# Designing a minibinder against TsaE

How do you hold on to a patch of protein that is greasy in one part and charged in the next? Nonpolar groups favor burial, while charged groups resist leaving water unless they find a partner. A binder must satisfy both within a small area. That is our problem on TsaE, a tRNA threonylcarbamoyladenosine biosynthesis protein from Betaproteobacteria.

Here is the target: MPDHSESAAQSLNPGQSLLLANEAATQALGAALAQAAGPGLVIYLEGDLGAGKTTLVRALLRALGHTGPVKSPTYALVEVYKLSSLYLYHFDFYRFESPEEFVDAGLDDYFRQGALCLVEWPDKAAGFVPPPDLVLAFRFRDDDGRDLLLQPHSPGGEQCVNALMSRLSSDAGPC

And here is our starting minibinder, 65 residues long: QNFDFDGIKSFFDFIDMIKRARSLLYLEGDKDAARYIHDELKKIVDNYPGAEKSLAYLEELINAQ

Nothing here is measured: every structure and every outcome comes from a prediction model.

The site includes a largely nonpolar target loop, running from Ala126 through Phe128 to Pro131. Beside it, a helical region presents Val103 and Phe111 among the charges of Glu100, Asp104, Asp108 and Arg112. The binder meets this surface mainly with its first and third helices.

We make one replacement at a time and compare each mutant with the working design, the best one so far. Throughout, residues numbered 98 and above belong to the target, and lower numbers to the binder.

## I18M

We begin with I18M, and predicted affinity falls. Ile18, in the binder's first helix, only grazes target Phe128. Methionine lies against that ring more fully, but a backbone hydrogen bond between binder Gly50 and target Gly127 disappears. Perhaps the branched isoleucine supports the binder's own packing better than a flexible methionine does.

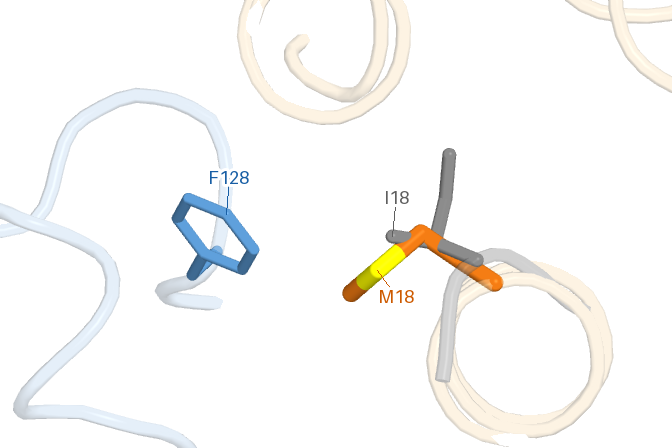
I18M beside target Phe128, with the old side chain in gray, the new one in orange and target residues in blue. Throughout, dashed lines are the polar contacts of just the one model drawn; the text goes by what most predictions agree on, which may be fewer bonds.

## N47D

With N47D, the modelled interface is about as good as before. Neither side chain makes a lasting target contact from this spot in the second helix. The Gly50 hydrogen bond vanishes here too, so its loss alone need not be costly. We keep Asn47.

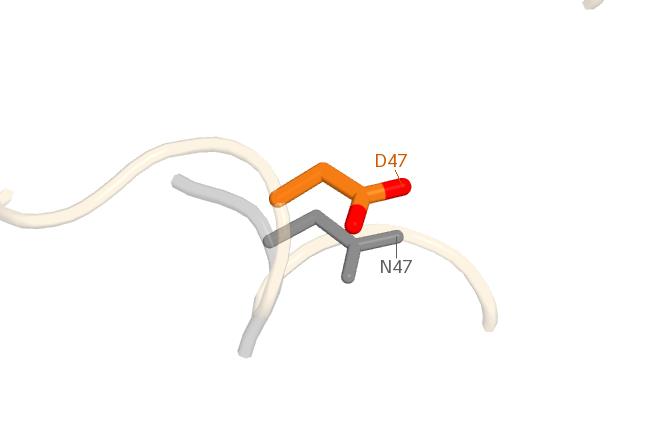
N47D, with no target residue near enough to draw.

## D16S

The D16S mutant underperforms in silico. Asp16, in the first helix, forms a salt bridge with target Arg112 while sitting near the like charge of Asp108. Serine removes that repulsion but hardly reaches Arg112, and the Gly50 bond is lost again. Giving up the bridge seems to cost more than relieving the repulsion returns.

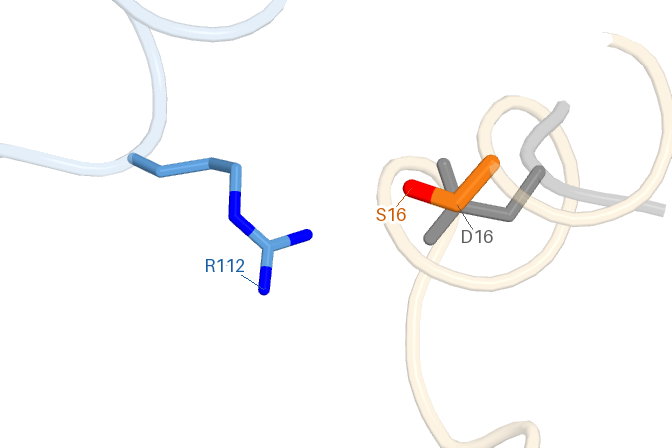
D16S next to target Arg112.

## F11H

For F11H, the modelled interface deteriorates. Phe11, in the first helix, rests on the target loop from Phe128 to Pro131. Histidine keeps most of that contact, but trades packing against Phe128 for a hydrogen bond to its backbone. Elsewhere, binder Arg22 gains a salt bridge to Glu100, and Tyr57 reaches Pro99. Even so, a smaller, more polar ring appears to suit this greasy loop less well.

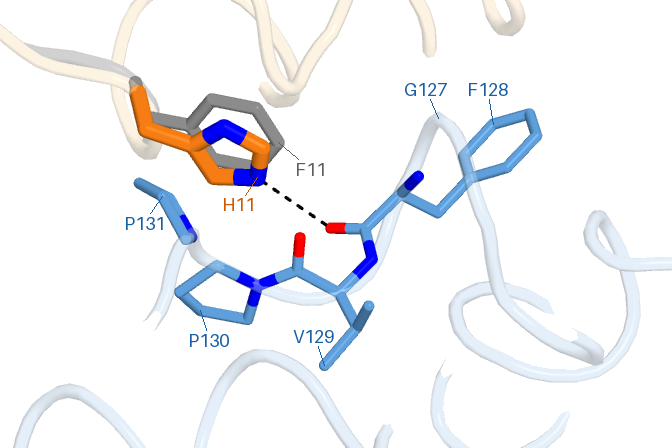
F11H against the target loop from Gly127 to Pro131.

## D16Q

D16Q leaves predicted affinity essentially level. Glutamine gives up the Arg112 salt bridge but hydrogen-bonds to Asp108, turning an unfavorable neighbor into a partner. Binder Phe12 meanwhile exchanges its contacts with Phe111 and Pro130 for one with Asp108. The gains and losses plausibly cancel, and Asp16 stays.

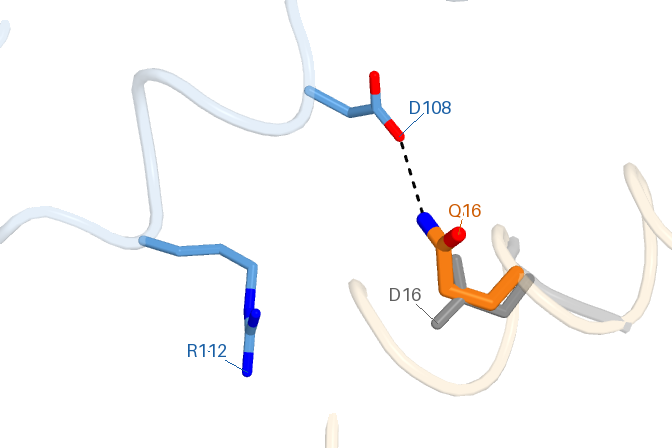
D16Q with target Asp108 and Arg112.

## D6E

When we make D6E, predicted affinity rises. This binder loop position has no persistent target contact with either side chain. Farther off, Arg22 now lies against Glu100 and forms a salt bridge with it, while Tyr57 meets Pro99. The effect is presumably indirect, and the contacts do not tell us how it arises. D6E enters the working design.

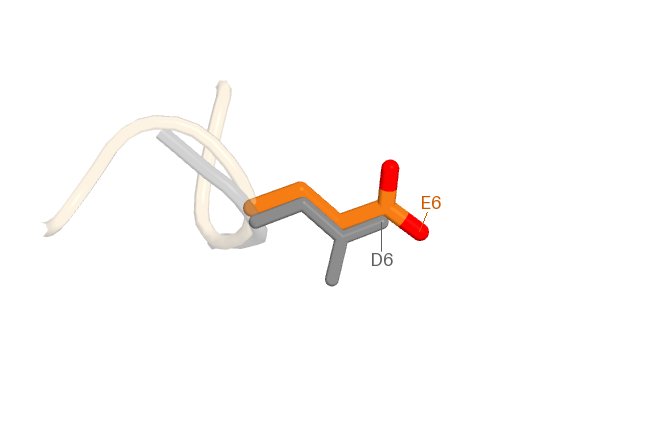
D6E, where the target is too distant for any residue to be drawn.

## F11N

F11N underperforms in silico by a wide margin. The model cannot place this mutant on the target with confidence, so we have no new contacts to read. Asparagine is small and polar, and probably cannot replace the ring that covers Phe128 through Pro131.

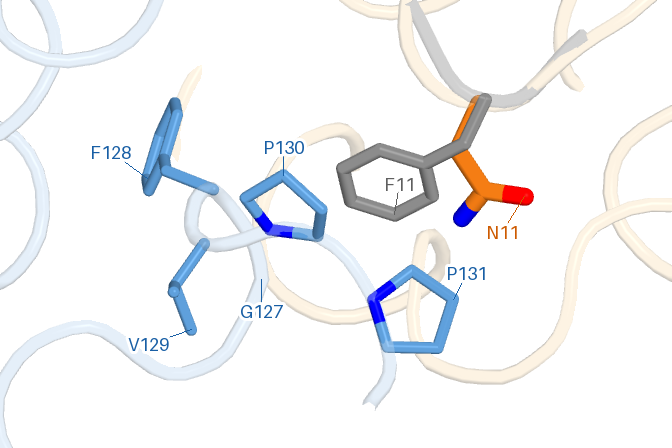
F11N laid onto the earlier design's pose, beside target Gly127 to Pro131.

## F11W

With F11W, the modelled interface improves. Tryptophan keeps the packing that phenylalanine had, extends it to Gly127, and hydrogen-bonds to the backbone of Phe128. Histidine also makes such a bond, yet underperforms in silico. The likely advantage of the indole is that it offers a donor together with a broad nonpolar face. We carry F11W forward alongside D6E.

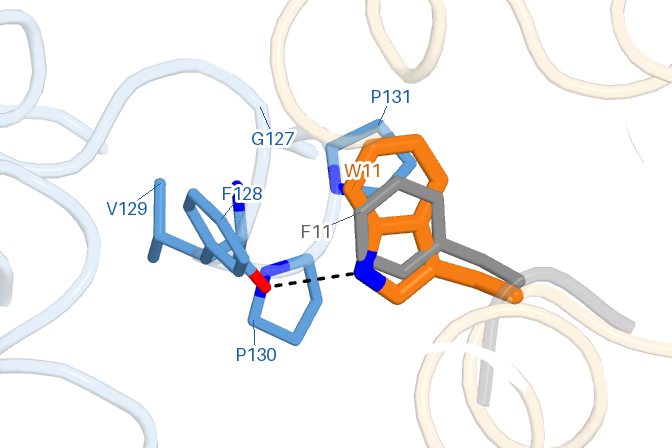
F11W against target Gly127, Phe128, Val129, Pro130 and Pro131.

## S54Q

Predicted affinity falls sharply with S54Q. Ser54, in the binder's third helix, sits directly against target Phe128, and the glutamine mutant has no reliable docked arrangement. A reasonable guess is that the longer polar side chain finds no room beside that ring.

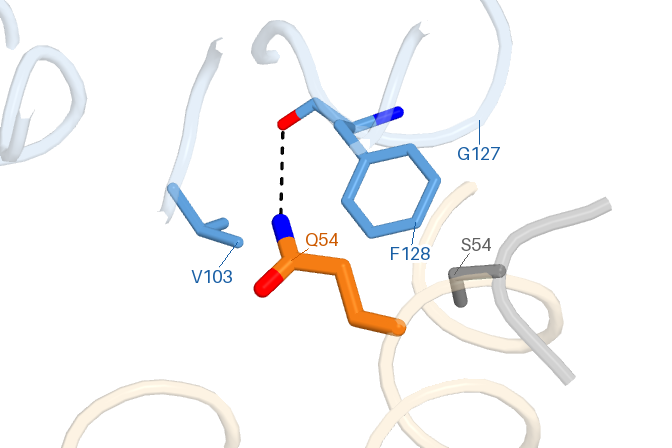
S54Q near target Val103, Gly127 and Phe128.

## F12W

The F12W mutant roughly matches the working design in silico. From the first helix, Phe12 leans on target Phe111, Arg112 and Pro130. Tryptophan keeps these and adds Phe102 and Asp108, while binder Lys19 stops packing against Asp108. A wider footprint brings no net benefit, so we leave it aside.

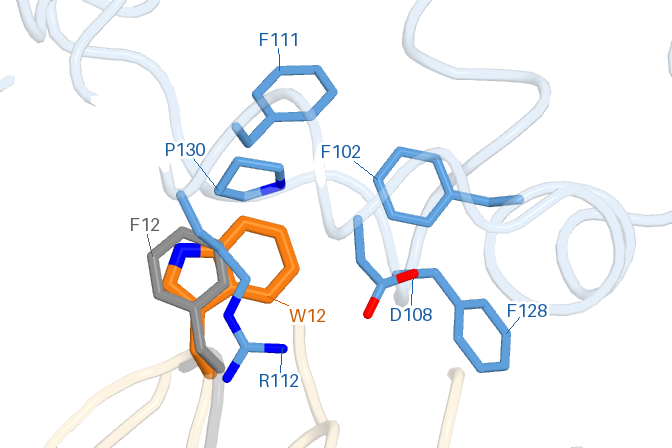
F12W among target Phe102, Asp108, Phe111, Arg112, Phe128 and Pro130.

## K19E

K19E makes the modelled interface deteriorate badly. Lys19, in the first helix, lays its chain against Val103 and Asp108 and forms a salt bridge with the latter. Glutamate still touches Val103, but loses the bridge and brings negative charge close to Asp104. The Arg22–Glu100 bridge and the Tyr57–Pro99 contact go too. Repulsion from this acidic stretch of the target is the natural explanation.

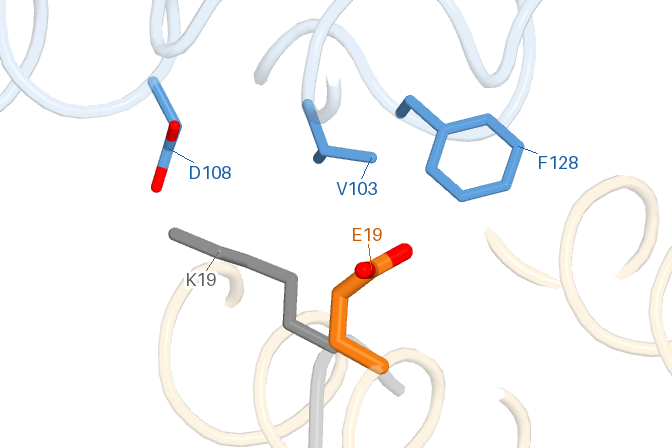
K19E with target Val103, Asp108 and Phe128.

## Y57F

Y57F barely moves predicted affinity. At this position in the third helix, both rings rest on target Pro99, Glu100 and Phe128. That suggests the ring does the work and the hydroxyl adds little. The working design keeps tyrosine.

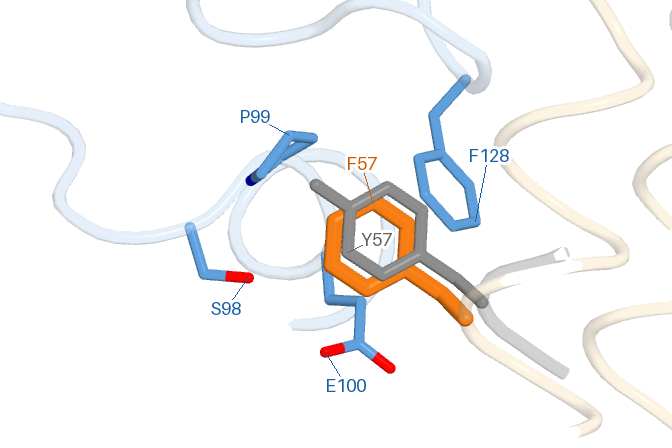
Y57F beside target Ser98, Pro99, Glu100 and Phe128.

## I18A

For I18A, predicted affinity falls steeply. Alanine loses isoleucine's light touch on Phe128, and Tyr57 comes away from Pro99. That is a large penalty for so little direct contact. Since the longer methionine also underperforms in silico, isoleucine's particular shape may help hold the binder's helices in place.

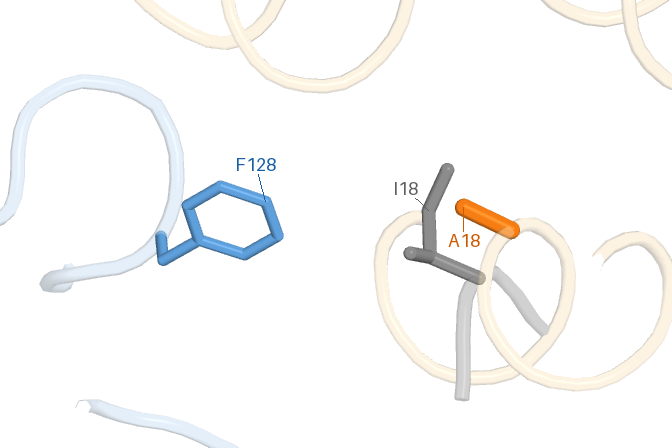
I18A near target Phe128.

## F12L

The F12L mutant outperforms the working design in silico. Leucine meets the same target residues as phenylalanine: Phe111, Arg112 and Pro130. The contacts therefore leave the gain unexplained. Leucine may fit the space more comfortably, or help because it favors a helical backbone. F12L joins D6E and F11W in the working design.

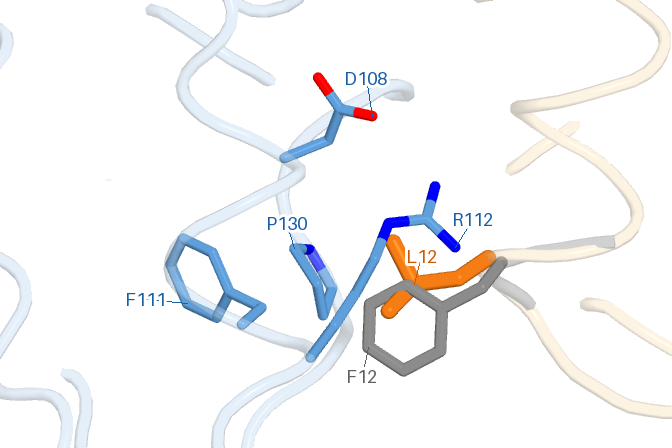
F12L with target Asp108, Phe111, Arg112 and Pro130.

## Y57F with Leu12 in place

We return to Y57F, now with Leu12 present, and the modelled interface holds steady. Phenylalanine again preserves the contacts with Pro99, Glu100 and Phe128. The hydroxyl looks dispensable in both backgrounds, but with nothing gained, Tyr57 remains.

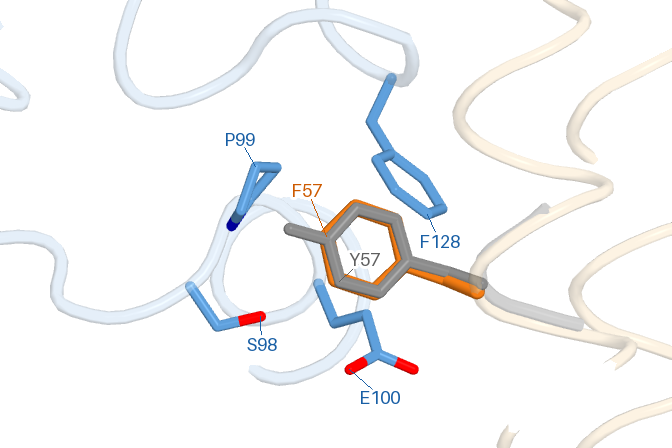
Y57F in the Leu12 background, beside target Ser98, Pro99, Glu100 and Phe128.

## A51E

With A51E, the modelled interface deteriorates severely. Ala51, in the third helix, just brushes target Gly127. Glutamate presses against that glycine, while binder Trp11 loses its packing on Gly127 and Phe128 and its backbone hydrogen bond. The larger, charged side chain seems to crowd the tryptophan out of its seat.

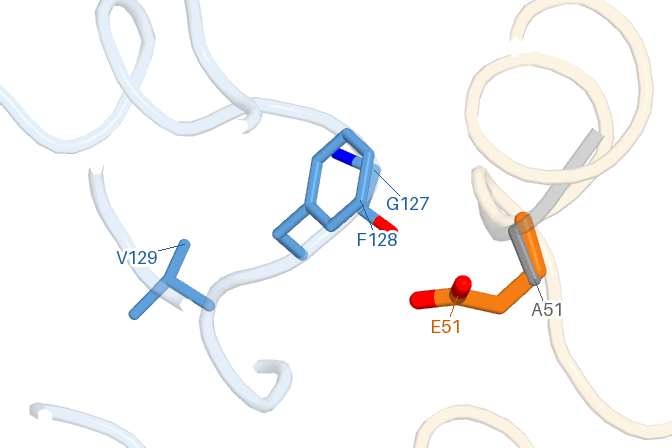
A51E next to target Gly127, Phe128 and Val129.

## D16V

Predicted affinity falls with D16V. Like serine, valine makes only glancing contact with Arg112 and cannot form the salt bridge. Leu12 picks up Asp108 and Lys19 no longer sits near the like charge of Arg112, but Arg22 lets go of Glu100. Taken with serine and glutamine, this suggests that position 16 needs a polar partnership with either Arg112 or Asp108.

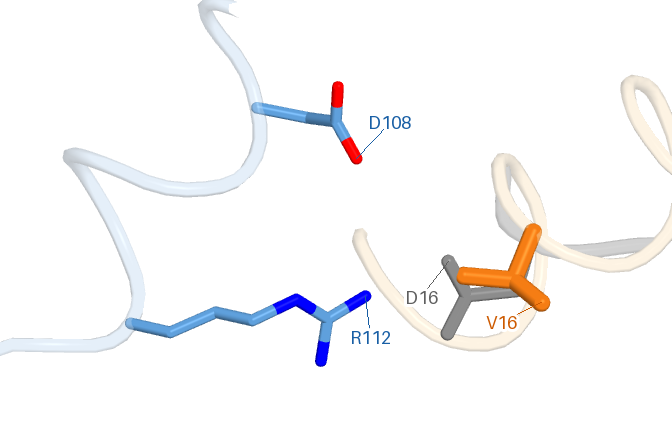
D16V with target Asp108 and Arg112.

## K19D

The K19D mutant heavily underperforms in silico. Aspartate scarcely reaches Val103 and forfeits lysine's salt bridge with Asp108. Leu12 gains contact with Asp108, but the Arg22–Glu100 bridge and the Tyr57–Pro99 contact are lost, just as with glutamate. Both acids point to a preference for positive charge here, though without a neutral replacement we cannot separate lost attraction from added repulsion.

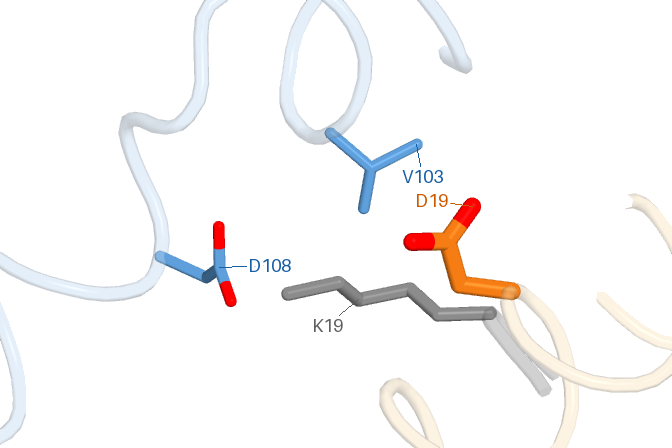
K19D near target Val103 and Asp108.

## What TsaE asks of a binder

The best design overall is D6E/F11W/F12L: QNFDFEGIKSWLDFIDMIKRARSLLYLEGDKDAARYIHDELKKIVDNYPGAEKSLAYLEELINAQ

It far outperforms the starting design in silico, and its interface is predicted with confidence.

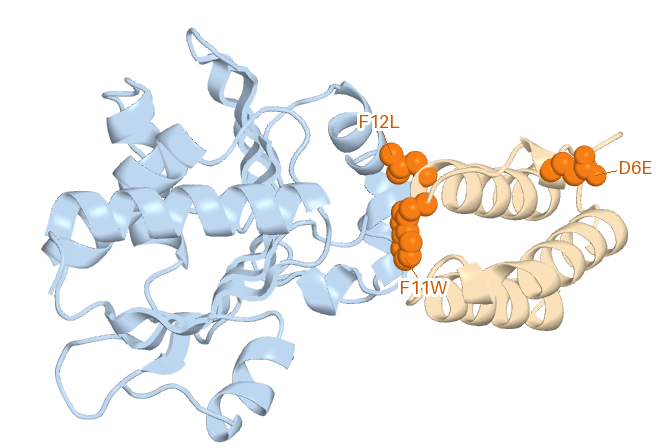
The final complex, with the target in pale blue, the binder in pale orange and the side chains that differ from the start as orange spheres.

On the nonpolar side, the predictions favor enclosing target Phe128 with binder Trp11, Ile15, Ser54 and Tyr57. Position 11 does best with a large aromatic that covers the loop and also bonds to its backbone. Position 57 accepts tyrosine or phenylalanine. At position 12, facing Phe111, Arg112 and Pro130, leucine is preferred to either ring tried. Isoleucine is favored at 18 and glutamate at 6, for reasons the direct contacts do not reveal.

On the charged side, the predictions favor complementary partners. Lys19 pairs with target Asp108, and Arg22, itself never varied, pairs with Glu100 and Asp104. Position 16 takes either aspartate for Arg112 or glutamine for Asp108.

The same predictions argue against acids at 19, smaller polar residues at 11, side chains at 16 that find no polar partner, and methionine or alanine at 18. They also disfavor long polar side chains at 51 and 54, where small residues seem to let the binder's third helix sit close to the target loop.